The target is an archaeal protein annotated as diadenosine tetraphosphate (Ap4A) hydrolase and other HIT family hydrolase.

Target sequence: MSDSNECVFCEIIDGIRDATVLVETNECICVLDKYPVNKEHALALPKAHVQHLNEFDTLSFYPFLERAITRVRQQYQPDGLNVGINDGSVAGQTIPHLHWHIIPRYNGDTKDPTGGVRGVIPSERTY

Starting nanobody, numbered sequentially along the chain: EVQLVESGGGVVQPGRSLRLSCAASGFIFRNHAMHWVRQAPGKGLEWIGNIGSNGKTKYNPSLKSLVTISRDDSTNTLYLQMNSLRAEDTAIYYCARAKVGSRVIAYWGKGTLVTVSS

The two are predicted to dock like this:
């Protein structure tokens, strides 16, 4: 069975933890991150408690991800986005429930954004 | 689209037991906590308890020894077992679900009436 009673996302889905829900379907949700990297940082995730990409039909999830990204663009009008996932603890996954980060970017929010997602290894951000 | 339909109510003698059912549709039942709430004539809503997606139950302390909540995820059905019924247990019994991301109950069934004749 699952350890879902220790998962903040499962608690949100069960209705025992509050969150701002941007998009919901029967199988998926998109919520605002309680600890955002940047203003209106959103998380898109399946309701099912799965941890890794290889445990999940990610092809069937992409229409929802597109819908979540569209909602973030329409509602918050960011100048750009970083979209990504931490698959596994060595990549920085702290909650073992698969979730995509949708991080709105705004002109001037950092001095040098060059490299984008390359910055997961800070010394390799630029080449 | 969320639909909750209670059944199993009726007239029952004091001291007897009764099992209520709630048929759920329009959402993935196994992913959600479910609640029972009742309203006695002329009184406000009284929360009975809930059962989480993980099967863990929590009860109103005043009713804890008298009720058992269970779920069958294969049939999308929530149950309330009530034992040693008393006249004060006469009420409309509601099946309910909270909105995702909120502890506030937002979806209610129509209710089923239980009358305990004294």
């Amino acid at each position: 069975m699952s350890d879902s009673n220790e998962c903040v996302f499962c608690e949100i889905i069960d209705g025992i933890r509050d969150a701002t829900v941007l998009v919901e379907t029967n199988e998926c949700i998109c919520v605002l991150d309680k600890y955002p990297v940047n203003k209106e940082h959103a998380l898109a995730l399946p309701k099912a408690h799965v941890q890794h990409l290889n445990e999940f039909d990610t092809l069937s999830f992409y229409p929802f991800l597109e819908r979540a990204i569209t909602r973030v663009r329409q509602q918050y009008q960011p100048d750009g986005l970083n979209v990504g996932i931490n698959d596994g603890s060595v990549a920085g996954q702290t909650i073992p429930h698969l979730h995509w980060h949708i991080i709105p970017r705004y002109n001037g929010d950092t001095k040098d954004p060059t490299g984008g997602v390359r910055g997961v290894i800070p010394s390799e951000r630029t080449y | 689209e969320v639909q909750l339909v209670e059944s199993g109510g009726g007239v029952v003698q004091p001291g007897r037991s009764l099992r209520l059912s709630c048929a759920a549709s329009g959402f993935i039942f196994r992913n959600h906590a479910m609640h029972w709430v009742r309203q006695a004539p002329g009184k406000g809503l009284e929360w009975i308890g809930n059962i989480g997606s993980n099967g863990k139950t929590k009860y109103n302390p005043s009713l804890k020894s008298l009720v058992t909540i269970s779920r069958d995820d294969s049939t999308n059905t929530l149950y309330l077992q009530m034992n040693s019924l008393r006249a004060e247990d006469t009420a409309i019994y509601y099946c309910a679900r909270a909105k995702v991301g909120s502890r506030v109950i937002a979806y209610w069934g129509k209710g089923t009436l239980v009358t305990v004749s004294s």

Every structure and binding outcome here is predicted by computation, not measured.

## Step 1: Arg30Ser

The starting nanobody has no reliable placement on the target, so its CDR1 residue Arg30 has no contacts to read. How would Arg30Ser change the interaction?

Prediction: It would strengthen it greatly, and this variant becomes the baseline. Ser30 makes no consistent target contact, so contacts do not explain the gain. Removing a long, positive side chain may relieve an obstacle to docking.

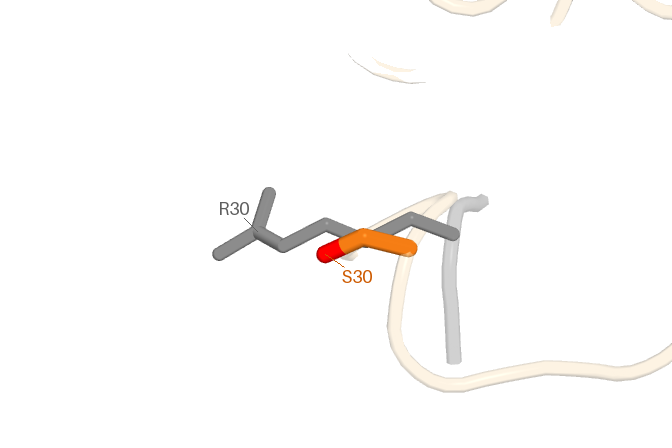
Arg30Ser, with the old side chain gray and the new one orange; target residues, blue in the close-ups, are too distant to appear here. The close-ups each come from a single predicted structure, whose polar contacts are dashed; the text counts only contacts that most of the models share.

## Step 2: Asn31Tyr

Next door in CDR1, Asn31 rests against the target's Lys47. Does Asn31Tyr cost us anything in binding?

Prediction: No, modelled binding improves, and the mutation is kept. Tyr31 lies against both Lys47 and Ala48 of the target, suggesting that the broad ring covers this loop better than a short amide can.

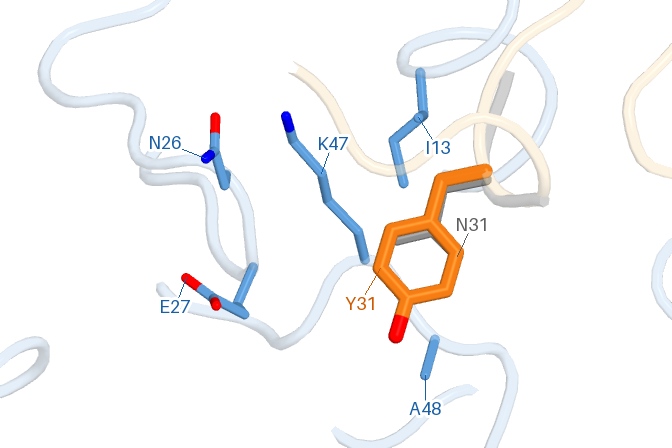
Asn31Tyr beside target residues Ile13, Asn26, Glu27, Lys47 and Ala48.

## Step 3: Asn54Arg

In CDR2, Asn54 touches the target's Asn5 and hydrogen-bonds to it. Is Asn54Arg likely to hurt the interaction?

Prediction: No, it probably stays about the same, and the baseline keeps Asn54. Arg54 only grazes the target's Cys10 and His49, and the binder's Lys56 also loses touch with Asn5. Contacts with Asn5 therefore seem to contribute little.

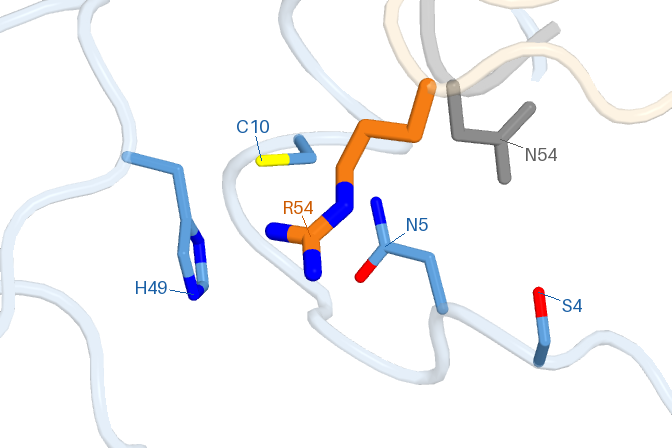
Asn54Arg with target residues Ser4, Asn5, Cys10 and His49.

## Step 4: Ser53Leu

Ser53 in CDR2 hydrogen-bonds to the target's Asp14 through both its backbone and its hydroxyl. Does Ser53Leu make the association less stable?

Prediction: Yes, it is expected to be far less stable, so Ser53 stays. The nanobody can no longer be placed with confidence. Leucine's side chain offers the carboxylate no hydrogen bond, and its bulk probably crowds the site.

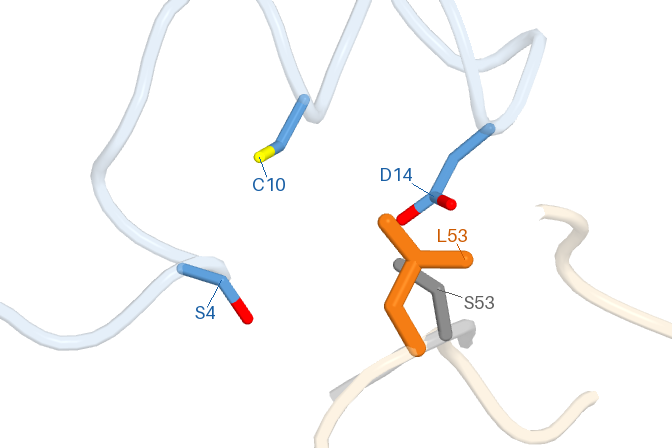
Ser53Leu near target residues Ser4, Cys10 and Asp14.

## Step 5: Ile28Leu

Ile28 in CDR1 sits against the target's Asn26 and Glu27. Does the Ile28Leu variant hold on more tightly?

Prediction: Seemingly not; its modelled grip loosens, and Ile28 remains. Leu28 touches the same two residues, so the contacts leave the loss unexplained. Isoleucine, which branches closer to the backbone, may fit this loop better.

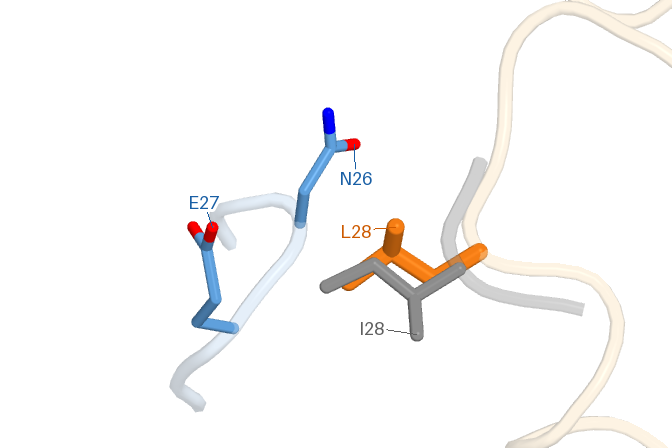
Ile28Leu beside target residues Asn26 and Glu27.

## Step 6: Ala98Val

Ala98 in CDR3 just brushes the target's Asp14 and Gly15. Does Ala98Val undermine what the baseline already does well?

Prediction: Yes, it severely undermines computed binding and is dropped. No dependable arrangement of the complex emerges. Valine adds only two methyl groups, which suggests there is very little spare room here.

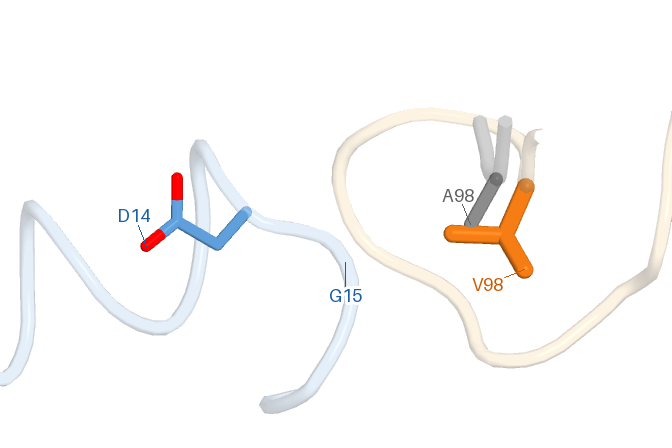
Ala98Val with target residues Asp14 and Gly15.

## Step 7: Lys56Gly

Lys56 in CDR2 leans on the target's Asn5. How would Lys56Gly, which removes the whole side chain, change the interaction?

Prediction: It likely wouldn't change it much, and the baseline stands. Gly56 has no lasting contact with the target, another sign that touching Asn5 is optional.

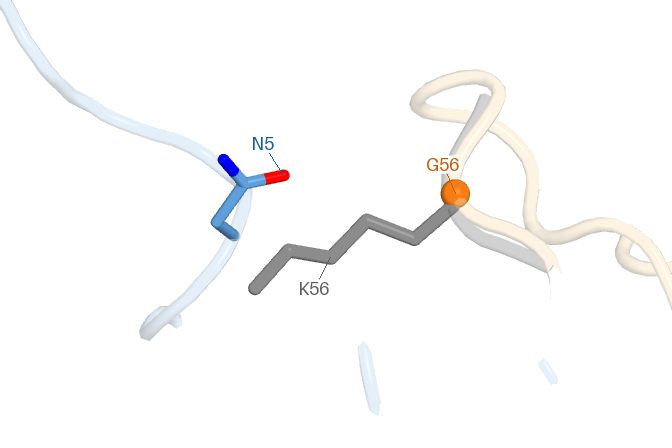
Lys56Gly beside target residue Asn5.

## Step 8: His32Thr

His32 in CDR1 lies against the target's Lys47. Does His32Thr cost us anything?

Prediction: Yes, a great deal of modelled binding is lost, so His32 stays. Thr32 gives up Lys47 and only skims the target's Asp14. Elsewhere, the binder's Lys56 leaves Asn5, and its Arg103 trades a hydrogen bond to the backbone of target Ile16 for one between its own backbone and target Asp18. Threonine may be too small to fill the ring's place, letting the interface shift.

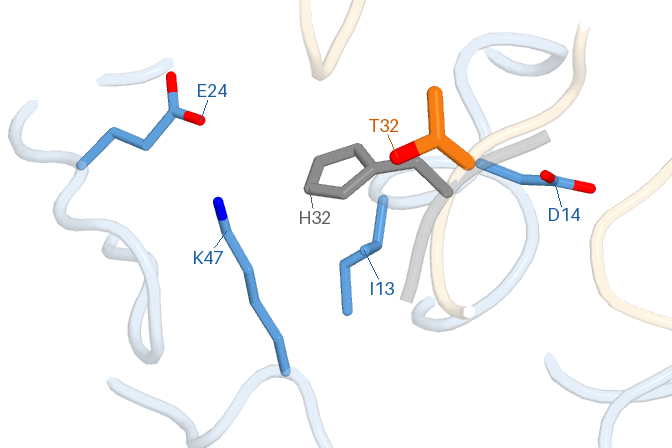
His32Thr among target residues Ile13, Asp14, Glu24 and Lys47.

## Step 9: His32Tyr

His32Tyr puts a larger ring where the binder's histidine meets the target's Lys47. Is that likely to hurt the interaction?

Prediction: Yes, it likely hurts it badly, and the baseline is unchanged. Tyr32 hydrogen-bonds to Lys47, but the binder's Val100 comes away from target Ile13, and Arg103 again switches from Ile16 to Asp18. The longer side chain seems to gain one local bond at the expense of CDR3's fit.

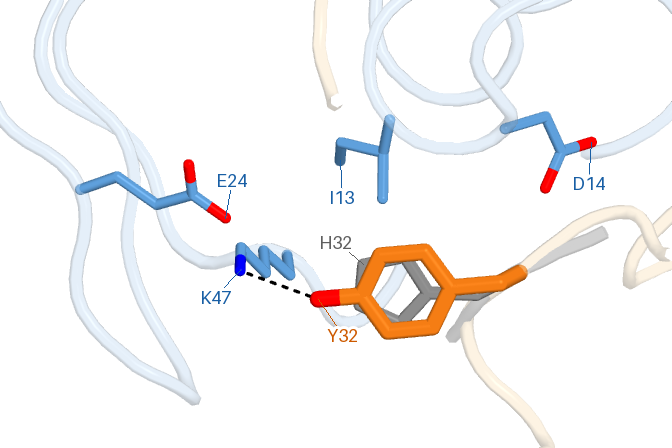
His32Tyr among target residues Ile13, Asp14, Glu24 and Lys47.

## Step 10: Ala33Gln

Ala33 in CDR1 nestles against the target's Asp14 and gives it a backbone hydrogen bond. Does Ala33Gln make the association less stable?

Prediction: Yes, computed stability falls, and Ala33 is retained. Gln33 preserves both contacts, but the binder's Ser53 loses its backbone bond to Asp14. The extra length probably disturbs how CDR1 and CDR2 share this aspartate.

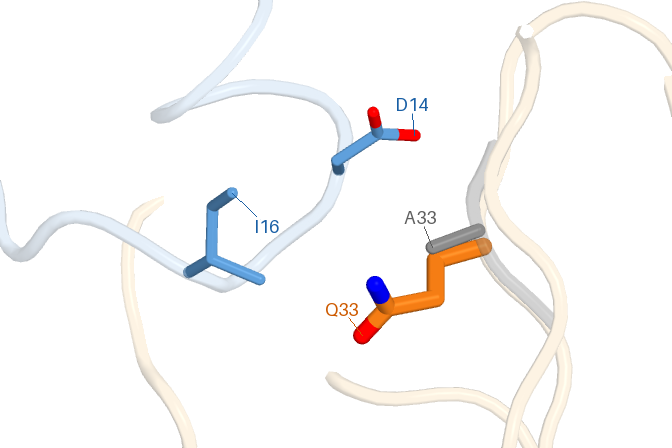
Ala33Gln near target residues Asp14 and Ile16.

## Step 11: Ile105Leu

Ile105 in CDR3 makes no consistent contact with the target. Does the Ile105Leu variant hold on more tightly?

Prediction: Seemingly yes; its modelled grip tightens, and Leu105 joins Ser30 and Tyr31 in the baseline. Leucine has no regular target partner either, so contacts do not account for the gain. It might help CDR3 settle into a suitable shape.

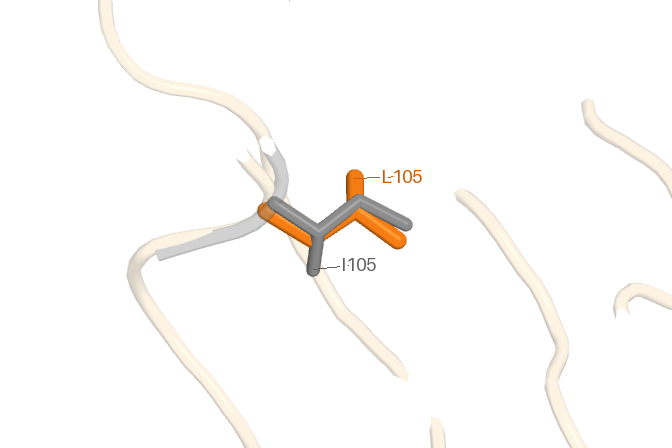
Ile105Leu, with no target residue near enough to be drawn.

## Step 12: Arg103Lys

Arg103 in CDR3 rests on the target's Ile16 and hydrogen-bonds to its backbone. Does Arg103Lys undermine what the baseline does well?

Prediction: No, it is expected to keep pace, though the baseline retains arginine. Lys103 lacks the bond and only lightly touches the target's Gly15, Ile16 and Asp18. That bond seems dispensable, at least while a long, positive side chain remains.

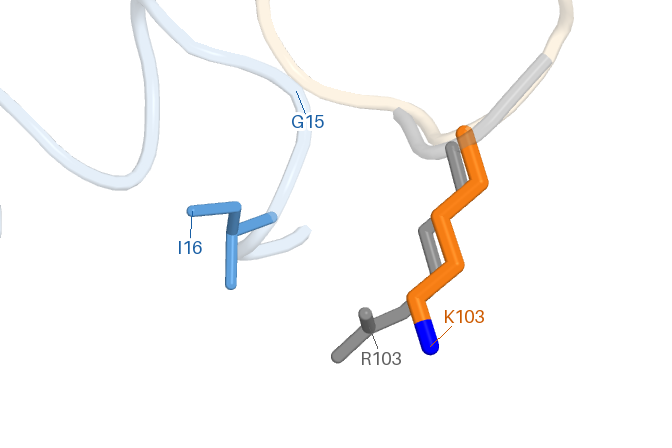
Arg103Lys beside target residues Gly15 and Ile16.

## Step 13: Lys56Gly alongside Leu105

With Leu105 in place, the binder's Lys56 still leans on the target's Asn5. How would Lys56Gly change the interaction now?

Prediction: It would likely leave it about the same, and the mutation is not adopted. Gly56 again has no lasting target contact, so the lysine appears to add little in either background.

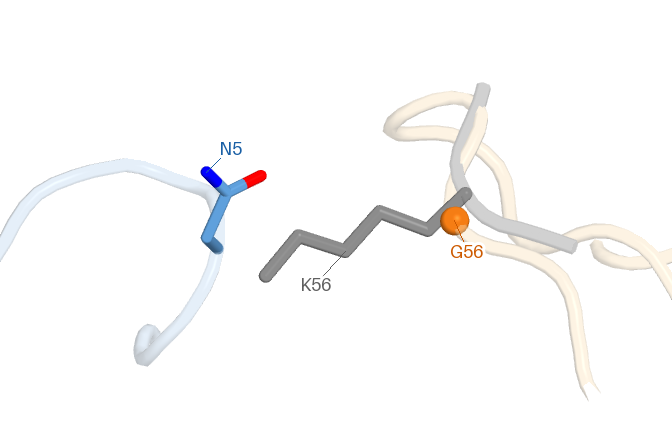
Lys56Gly with target residue Asn5.

## Step 14: Ser53Asn

The binder's Ser53 holds the target's Asp14 with backbone and side-chain hydrogen bonds. Does Ser53Asn, a polar replacement, cost us anything?

Prediction: Yes, computed binding weakens, and serine stays. Asn53 makes both kinds of bond and also presses against Asp14, so no missing contact explains the loss. Taken with the heavier penalty for leucine, this suggests that the position needs both polarity and small size.

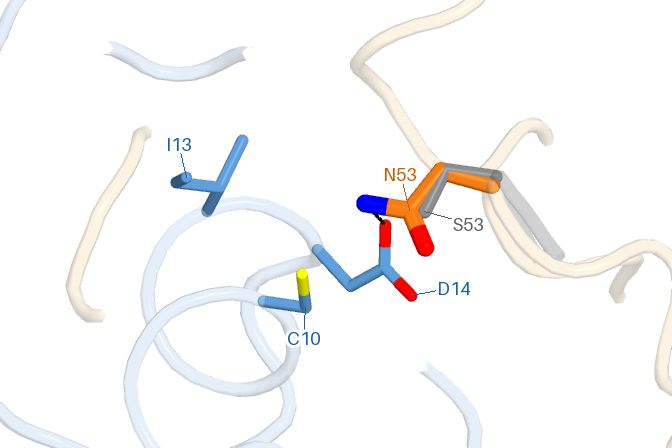
Ser53Asn near target residues Cys10, Ile13 and Asp14.

## Step 15: Tyr31Asn

Tyr31 in CDR1 covers the target's Lys47 and Ala48. Is Tyr31Asn, a return to the starting residue, likely to hurt the interaction?

Prediction: Yes, it likely does, so Tyr31 remains. Asn31 reaches Lys47 but not Ala48, mirroring step 2 and supporting the idea that the ring's wider coverage matters.

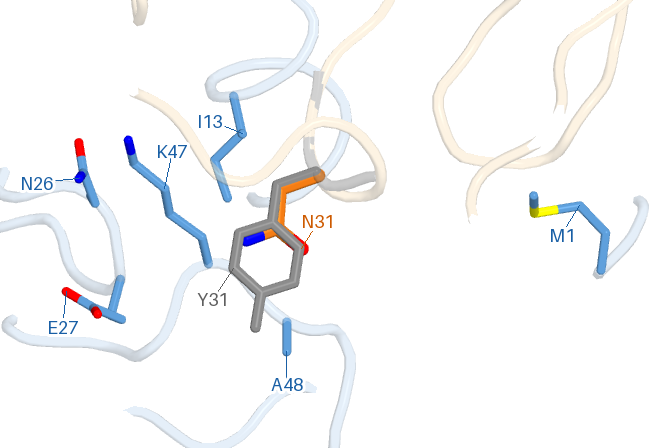
Tyr31Asn with nearby target residues, including Asn26, Glu27, Lys47 and Ala48.

## Step 16: Tyr31Arg

Tyr31Arg replaces the same ring, lying on the target's Lys47 and Ala48, with a long, charged side chain. Does it make the association less stable?

Prediction: Yes, the modelled association is much less stable, and the mutation is set aside. Arg31 still touches both residues, while the binder's Arg103 loses its bond to the Ile16 backbone. Step 12 suggests that this loss alone is tolerable, so a likelier cause is positive charge placed beside Lys47.

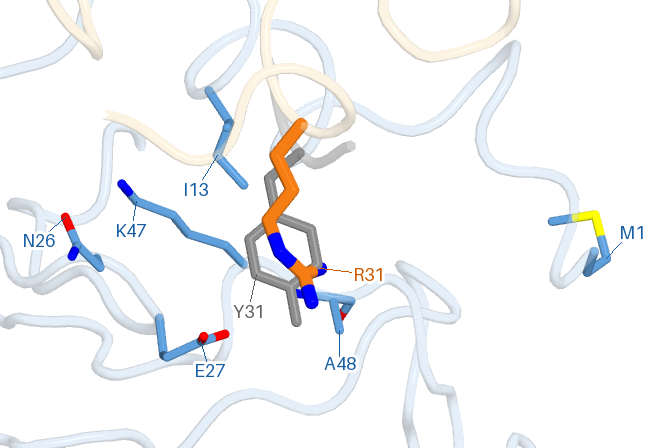
Tyr31Arg with nearby target residues, including Asn26, Glu27, Lys47 and Ala48.

## Step 17: His32Phe

In the current baseline, His32 of CDR1 both touches the target's Lys47 and hydrogen-bonds to it. Does the His32Phe variant hold on more tightly?

Prediction: Seemingly not; its computed grip loosens sharply, and His32 stays. The nanobody has no trustworthy placement on the target. Phenylalanine lacks the ring nitrogens, and since threonine and tyrosine also fare badly, the site probably depends on histidine's combination of size, flatness and polarity.

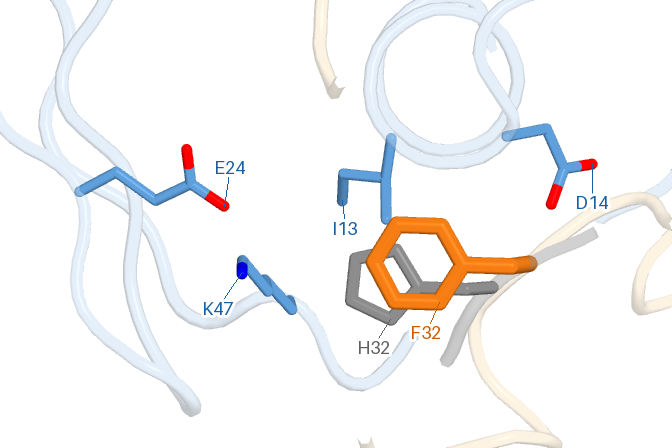
His32Phe among target residues Ile13, Asp14, Glu24 and Lys47.

## What this target wants from a binder

The best design in the series carries Arg30Ser, Asn31Tyr and Ile105Leu. It is predicted to bind far better than the start, with a confidently modelled interface.

Final sequence: EVQLVESGGGVVQPGRSLRLSCAASGFIFSYHAMHWVRQAPGKGLEWIGNIGSNGKTKYNPSLKSLVTISRDDSTNTLYLQMNSLRAEDTAIYYCARAKVGSRVLAYWGKGTLVTVSS

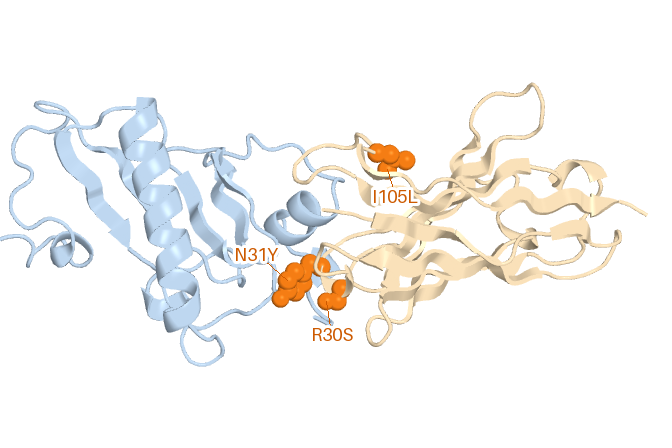
The whole final complex, with the target pale blue, the binder pale orange and the side chains that differ from the start as orange spheres.

The predictions favor small binder residues around the target's Asp14: Ala33 and Ser53 supply hydrogen bonds, and Ala98 sits close by. At the target's Lys47 and Ala48, they favor the binder's broad, neutral Tyr31, together with His32, which hydrogen-bonds to the lysine. Against the target's Asn26 and Glu27, binder position 28 prefers isoleucine to leucine.

In CDR3, Val100 fits against the target's Ile12, Ile13, Glu24 and Ile29, and Gly101 forms backbone-to-backbone hydrogen bonds with the target's Ile12 and Ala19. Both look central, although no step tests them. Binder positions 54, 56 and 103 tolerate the replacements tried, while Ser30 and Leu105 are favored without any consistent target contact.

The predictions argue against extra bulk at binder positions 33, 53 and 98, against arginine at 30 or 31, and against exchanging His32 for threonine or a larger ring, even one that can hydrogen-bond to Lys47.